# Shaping a nanobody against a winged helix-turn-helix protein

The target is a winged helix-turn-helix domain-containing protein from Amycolatopsis, possibly just one domain of it. The site is a helical surface and its neighbouring loops, where nonpolar side chains lie among arginines.

Target sequence: MTDVIERTPSQEPVVRVQGLEMNLRTGKVRLRGEAVHLTPTEFRLLRMLMLNPNRVSPGWLLERALGGDSRKVRFYVGRLRRKLGDRHHVLIRTAHGAGYRLAGRTASP

Starting binder, a nanobody of 113 residues: QVQLVESGGGLVQPGRSLRLSCAASGYTLGSYDTAWYRQAPGKQRELVASILIGIGPAYADSVKGRFTISRDNGKNTVYLQMNSLKPEDTAVYYCNVLGREYWGQGTQVTVSS

Predicted structure:
């Protein structure tokens, strides 16, 4: 129960979008290599956004992830933007009437 | 690489039910947020239901109350029970884990009178 953190040898639950890296098992988040400390609610919201990179995460999905209160989605998006240095809302974008989108990697060399 | 195979689609009359299956190979579905998507002709693929780790099922308004997503960890399989089907539910249905960009062939559901 309180043993060493276990890793699945063949499967790391790590998601990477732009400069963000999130380990879904340990909850560790980094932005351009630097640790970012998130509350459980902020983590849950960022996780949803990162799992749909460059696509709108629907309001109904985000609301469910935050306990069913649509007002919390807007509040915590604001908190995430501040913690991620996203002052101009270029990383987390609002899709008016539909939800929020994390700007994702769309081009390859 | 996860391989997810959808099955259970078919042609049914409005008001009938279908149960879709999504069998995974390559890793354990219970460790990921799994979801069902659908794509109707001429439309973009849309998320219709998901099982969120630590939280449970979530549904789009268009299917809430009619569709039920579930998981059988012993069979490494996710299901979509679709009741009270309507013509607007006609689509190719896909399962996936959130964040994965590869798609299977899907399974066709056609609801026609």
């Amino acid at each position: 129960m309180t043993d060493v953190i276990e890793r699945t040898p063949s499967q790391e639950p790590v998601v990477r979008v732009q400069g963000l890296e999130m380990n879904l098992r340990t909850g560790k988040v980094r932005l351009r290599g630097e640790a970012v400390h998130l509350t459980p609610t902020e983590f849950r919201l960022l996780r949803m956004l990162m799992l749909n990179p460059n696509r709108v995460s629907p309001g109904w999905l985000l609301e469910r992830a935050l306990g069913g209160d649509s007002r919390k989605v807007r509040f915590y998006v604001g908190r995430l933007r501040r913690k991620l240095g996203d002052r101009h809302h270029v990383l987390i974008r609002t899709a008016h009437g539909a939800g929020y989108r994390l700007a994702g990697r769309t081009a390859s060399p | 690489q996860v391989q997810l195979v959808e099955s259970g689609g078919g042609l049914v009359q409005p008001g009938r039910s279908l149960r879709l299956s999504c069998a995974a190979s390559g890793y354990t579905l219970g460790s990921y947020d799994t979801a069902w998507y659908r794509q109707a002709p001429g439309k973009q693929r849309e998320l219709v239901a998901s099982i969120l780790i630590g939280i449970g099922p979530a549904y789009a308004d268009s299917v809430k109350g009619r569709f039920t997503i579930s998981r059988d960890n012993g069979k490494n399989t996710v299901y979509l029970q679709m009741n009270s089907l309507k013509p607007e539910d006609t689509a190719v249905y896909y399962c996936n884990v959130l964040g994965r960009e590869y798609w299977g062939q899907g399974t066709q559901v056609t609801v026609s009178s």

Numbering runs sequentially along each chain and follows no antibody scheme. Nothing here is measured in a lab: every structure and every effect is a computed prediction. Each step tests one replacement in the binder against the reference, meaning the best design so far.

## Step 1: L52F

Q: Does the L52F variant bind the target more tightly than the reference?

A: No, predicted binding is weaker. L52, in the binder's CDR2 loop, nestles against target M48, L61, R64 and A65. With phenylalanine, no reliable binding position emerges, perhaps because the rigid ring fits this patch poorly. Leucine stays.

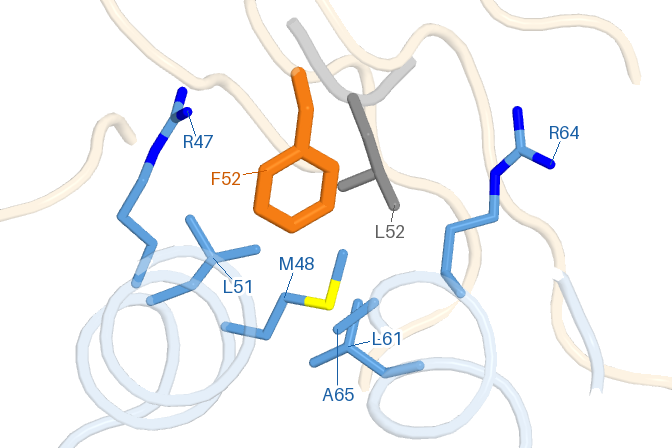
L52F is shown with the old side chain in gray, the new in orange, and target residues including M48, L61, R64 and A65 in blue. Each close-up shows one of several predicted models, with close polar atoms joined by dashes; some don't hold up in repeat predictions, and the text doesn't count them.

## Step 2: G56Q

Q: Is G56Q harmful or helpful?

A: Very harmful, the prediction suggests. G56 in CDR2 only grazes target R64, yet the glutamine variant cannot be placed with confidence. Glycine may allow a turn or a close approach that a side chain prevents, and it is retained.

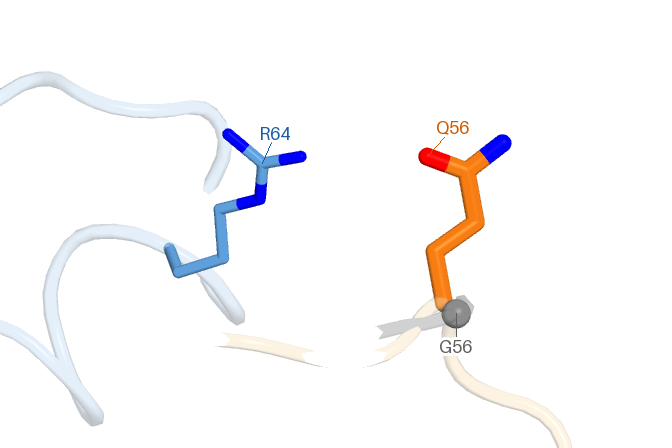
G56Q is shown beside target R64.

## Step 3: Y27F

Q: Does Y27F make the binder less effective?

A: No, it is predicted to bind more effectively. Y27 in CDR1 has no lasting contact, whereas F27 rests against target P9, as binder V2 now does too. Losing the hydroxyl plausibly suits the nonpolar proline ring. Y27F joins the reference.

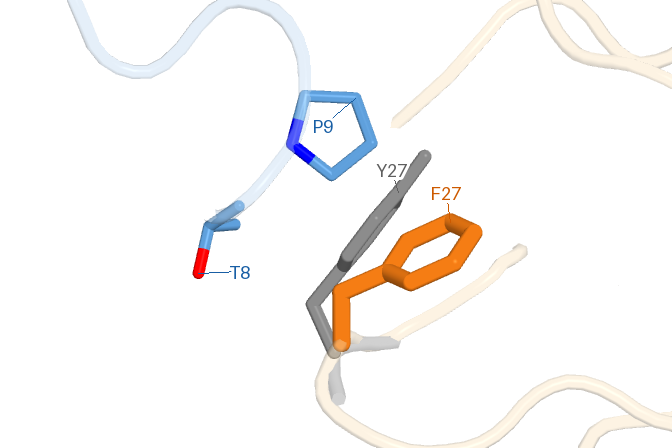
Y27F is shown near target T8 and P9, with the old binder laid onto the new pose.

## Step 4: F27M

Q: Does F27M tighten or loosen the modelled complex?

A: Neither; it is about the same. Methionine gives up the contact with target P9. Binder V2, L47 and Y102 also part from target P9, P58 and E6, respectively. The contacts do not explain why these losses cost so little. F27 stays.

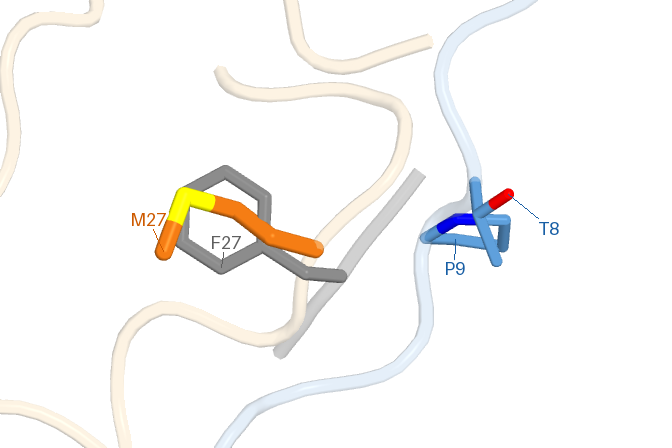
F27M is shown with target T8 and P9.

## Step 5: V97L

Q: Should V97L be avoided?

A: Yes, predicted binding drops. V97 in CDR3 brushes target P9, while the longer leucine finds no steady partner. So faint a contact hardly explains the drop, though valine's branching near the backbone might help shape the loop. Valine is kept.

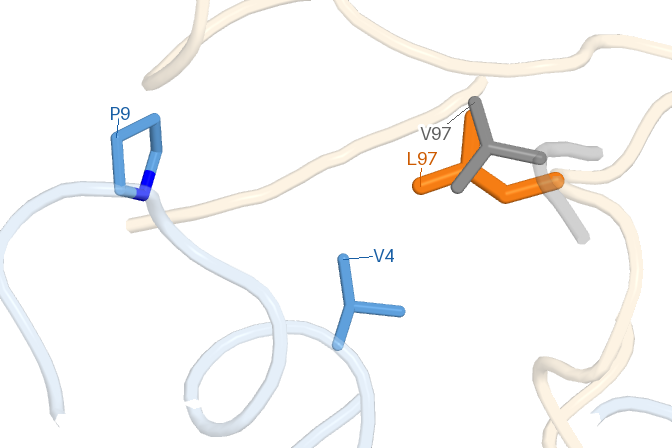
V97L is shown with target V4 and P9.

## Step 6: L98F

Q: Does the L98F variant bind more tightly than the reference?

A: Yes, it is predicted to. L98 in CDR3 only just reaches target M48 and L51; phenylalanine presses against both, and against target L61. The larger ring probably fills this hydrophobic patch better. The binder shifts, and its V2 and Y102 leave target P9 and E6. L98F is carried forward alongside Y27F.

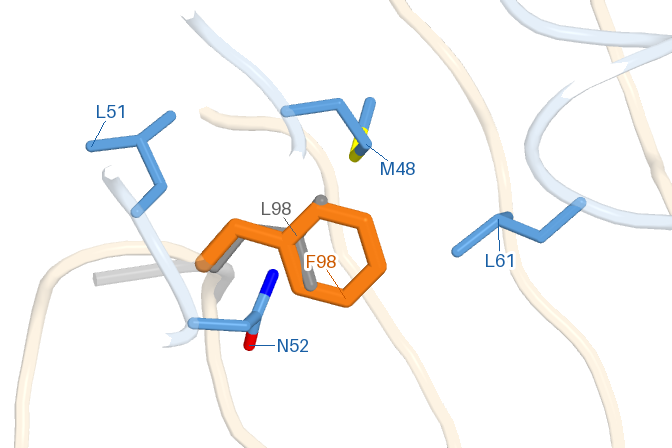
L98F is shown among target M48, L51, N52 and L61.

## Step 7: I55Y

Q: Does I55Y help or harm?

A: It apparently harms predicted binding. I55 in CDR2 lies against target R64 and A65 and makes a backbone hydrogen bond to that arginine. Tyrosine keeps the R64 contacts, meets target R44 and G67, and hydrogen-bonds to R44. However, it leaves A65, the pose moves, and binder L47 loses target L61. The lost nonpolar packing may outweigh the additions, and I55 stays.

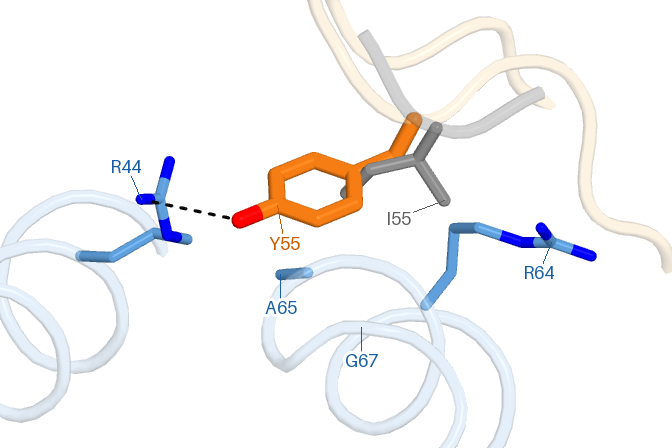
I55Y is shown with target R44, R64, A65 and G67.

## Step 8: G99F

Q: Does G99F render the binder less effective?

A: Yes, it is expected to bind less well. The backbone of G99 in CDR3 hydrogen-bonds to the backbone of target L51. Phenylalanine lacks that bond and instead contacts target V15, L24 and L51. The added hydrophobic surface seems a poor trade for glycine's close fit. The reference stands.

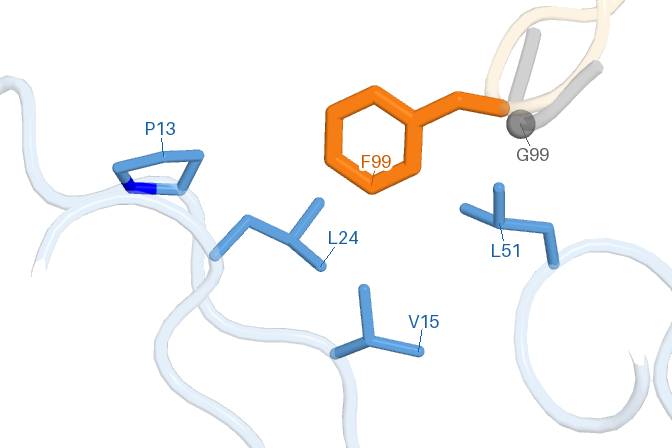
G99F is shown with target P13, V15, L24 and L51.

## Step 9: D33L

Q: In the computed model, does D33L tighten or loosen the complex?

A: It loosens it greatly. D33 in CDR1 forms a salt bridge with target R47. Leucine is similar in shape but uncharged, and the variant has no dependable pose. This suggests that the charge pair helps anchor the binder. Aspartate remains.

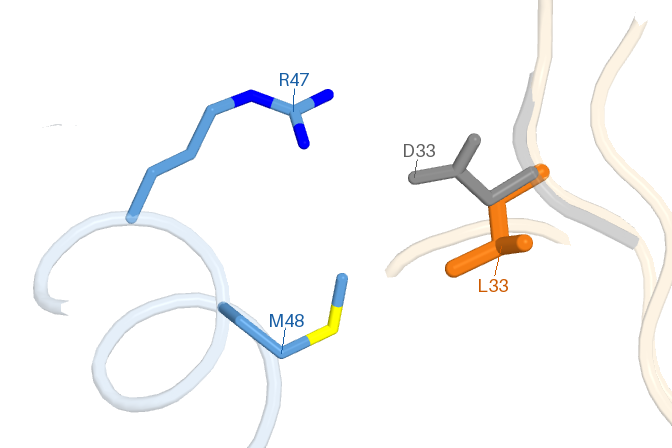
D33L is shown near target R47 and M48, with the variant laid onto the earlier design's pose.

## Step 10: G99V

Q: Is G99V a replacement to avoid?

A: Yes, predicted binding falls sharply. Valine preserves the backbone bond with target L51 and leans on target R7 and L51. The binder moves, and its N96 gains a hydrogen bond to target R55. These contacts do not account for the fall; a branched side chain may strain the loop. G99 is kept.

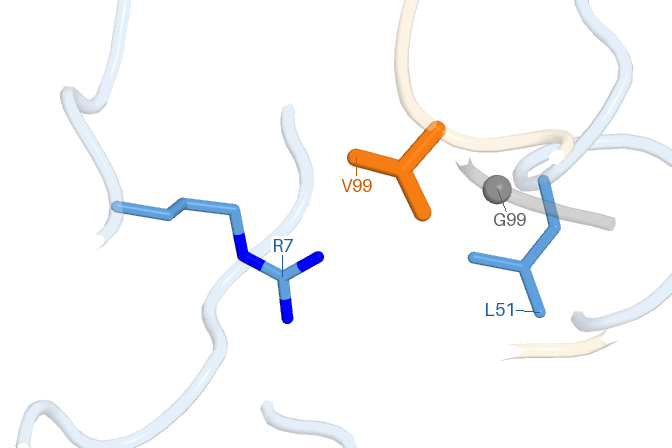
G99V is shown with target R7 and L51.

## Step 11: F98Q

Q: Does the F98Q variant hold the target more tightly than the reference?

A: No, modelled binding is weaker. Polar glutamine retains target L51 but loses M48 and L61, probably leaving the hydrophobic patch poorly covered. In the altered pose, binder I53 gains a backbone hydrogen bond to target R44, but binder G99 loses its bond to L51, and binder E101 its salt bridge to target R55. F98 stays.

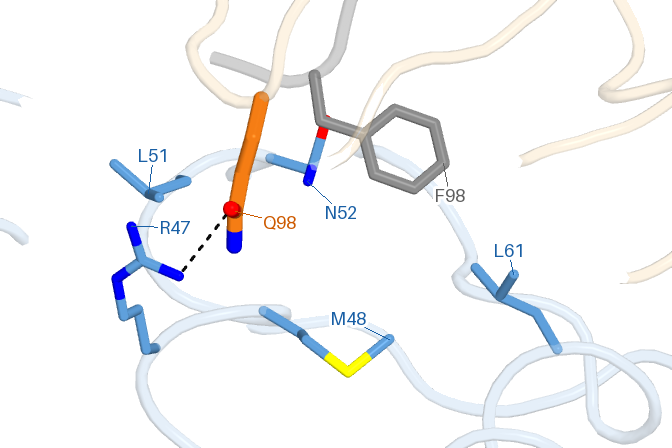
F98Q is shown among target R47, M48, L51, N52 and L61.

## Step 12: Y102N

Q: Is Y102N harmful or helpful?

A: Helpful, according to the prediction. Y102 in CDR3 has no stable contact in the reference, while the smaller, polar asparagine settles against target E6. The binder repositions: its V2 meets target T8, its Y32 meets target P9, and its Y37 hydrogen-bonds to target N52, although its L47 leaves target L61. The benefit may come from this wider rearrangement. Y102N joins Y27F and L98F in the reference.

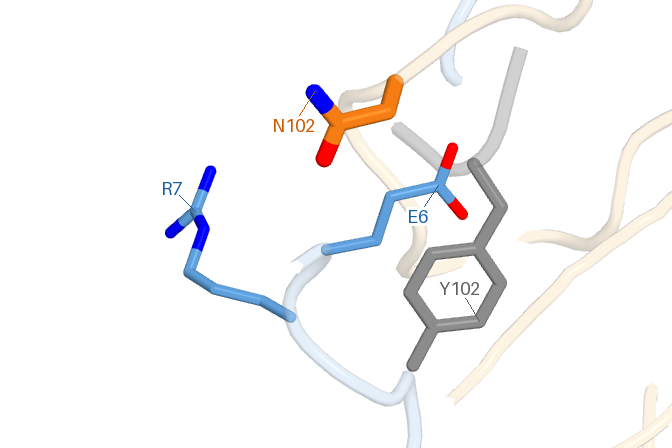
Y102N is shown near target E6 and R7, with the old binder laid onto the new pose.

## Step 13: Y59W

Q: Does Y59W make the binder less effective at binding the target?

A: Yes, as modelled. Either ring at this CDR2 position merely skims target W60. With tryptophan the pose changes, and binder V2, Y32 and Y37 lose the contacts gained in the previous step. The extra bulk seems to disturb distant parts of the interface for no local return. Y59 remains.

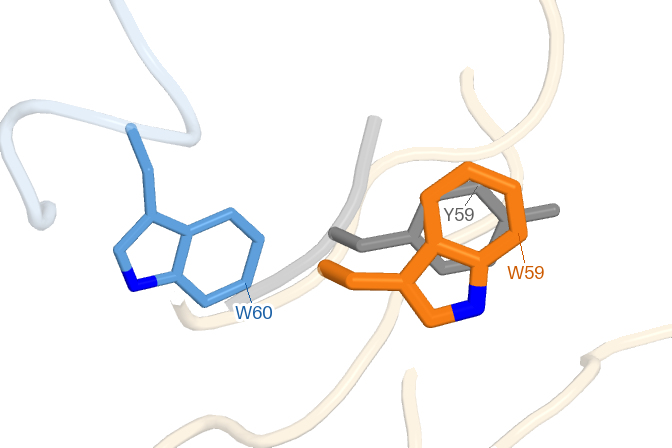
Y59W is shown beside target W60.

## Step 14: G99T

Q: Does G99T tighten or loosen the predicted complex?

A: It loosens it markedly. Threonine touches target L51 without glycine's backbone bond. As the binder shifts, its framework residue Y37 loses target N52 and N54, and its R45 loses a backbone hydrogen bond to N54. With aromatic, aliphatic and polar replacements all faring worse, this position probably needs glycine's small size or backbone freedom. G99 stays.

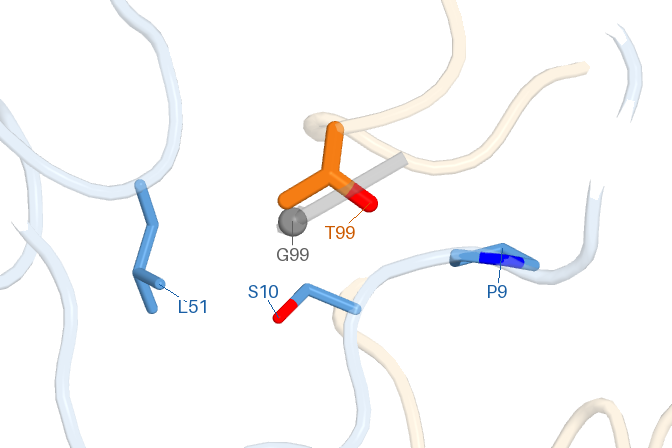
G99T is shown with target P9, S10 and L51.

## Step 15: F98K

Q: Should F98K be avoided?

A: Yes, computed binding drops steeply. In the reference, F98 sits against target M48, L51, N52, P53 and L61; lysine makes only glancing contact with L51, N52 and L61. A charge is likely unwelcome on this mostly nonpolar surface. The binder moves and picks up contacts with target M1, V4 and L61, but loses its packing against target T8 and P9 and a hydrogen bond to N52. F98 is retained.

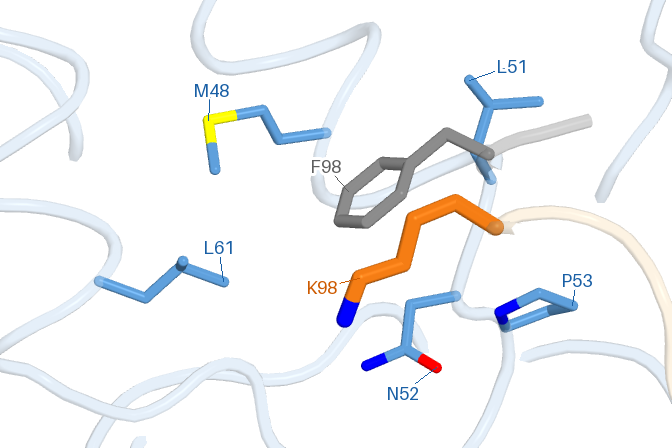
F98K is shown among target M48, L51, N52, P53 and L61.

## Step 16: L52M

Q: Does the L52M variant bind more tightly than the reference?

A: No, predicted binding is far weaker. Methionine keeps leucine's contacts with target L61 and R64 but misses A65. Binder W103 gains target R55, while binder Y37 and R45 lose interactions at target N52 and N54. Taken with L52F, this suggests that leucine's shape matters as well as its hydrophobicity. L52 stays.

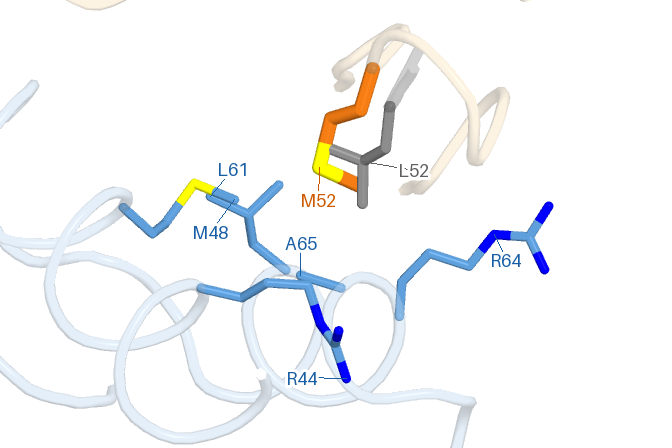
L52M is shown with target R44, M48, L61, R64 and A65.

## What this target wants from a binder

The best design carries Y27F, L98F and Y102N. It is predicted to bind far better than the starting nanobody, with a confidently modelled interface.

Final sequence: QVQLVESGGGLVQPGRSLRLSCAASGFTLGSYDTAWYRQAPGKQRELVASILIGIGPAYADSVKGRFTISRDNGKNTVYLQMNSLKPEDTAVYYCNVFGRENWGQGTQVTVSS

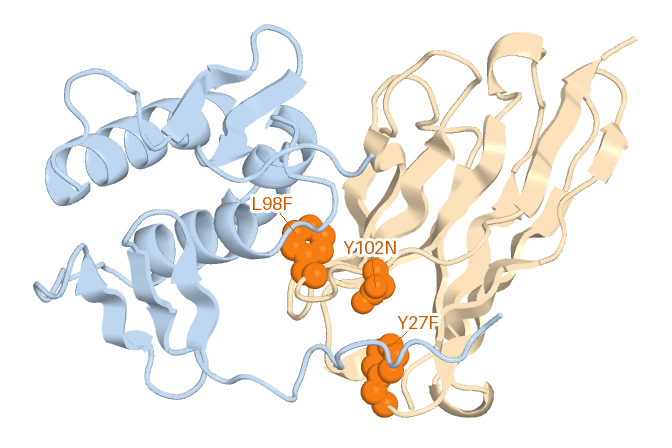
The whole final complex is shown with the target pale blue, the binder pale orange, and the side chains changed by Y27F, L98F and Y102N as orange spheres.

The predictions favor a closely fitted hydrophobic centre, with binder F98 covering target M48, L51 and L61, and binder L52 against target L61, R64 and A65. Around it, they favor an acidic D33 facing target R47, an aliphatic I55 beside target R64 and A65, and glycine at binder positions 56 and 99, the latter bonded to the backbone of target L51.

At the edge, they prefer a small, polar N102 near target E6, in a pose where binder Y37, R45 and W103 engage the target loop from N52 to N54. Phenylalanine is favored over tyrosine at binder position 27, although methionine does about as well and F27 has no steady contact in the final complex.

The predictions argue against removing the charge at binder position 33, putting a polar or charged residue at 98, adding side chains at 56 or 99, reshaping 52, or enlarging 55, 59 or 97. New contacts alone do not ensure better predicted binding, as several replacements gain them and still fare worse.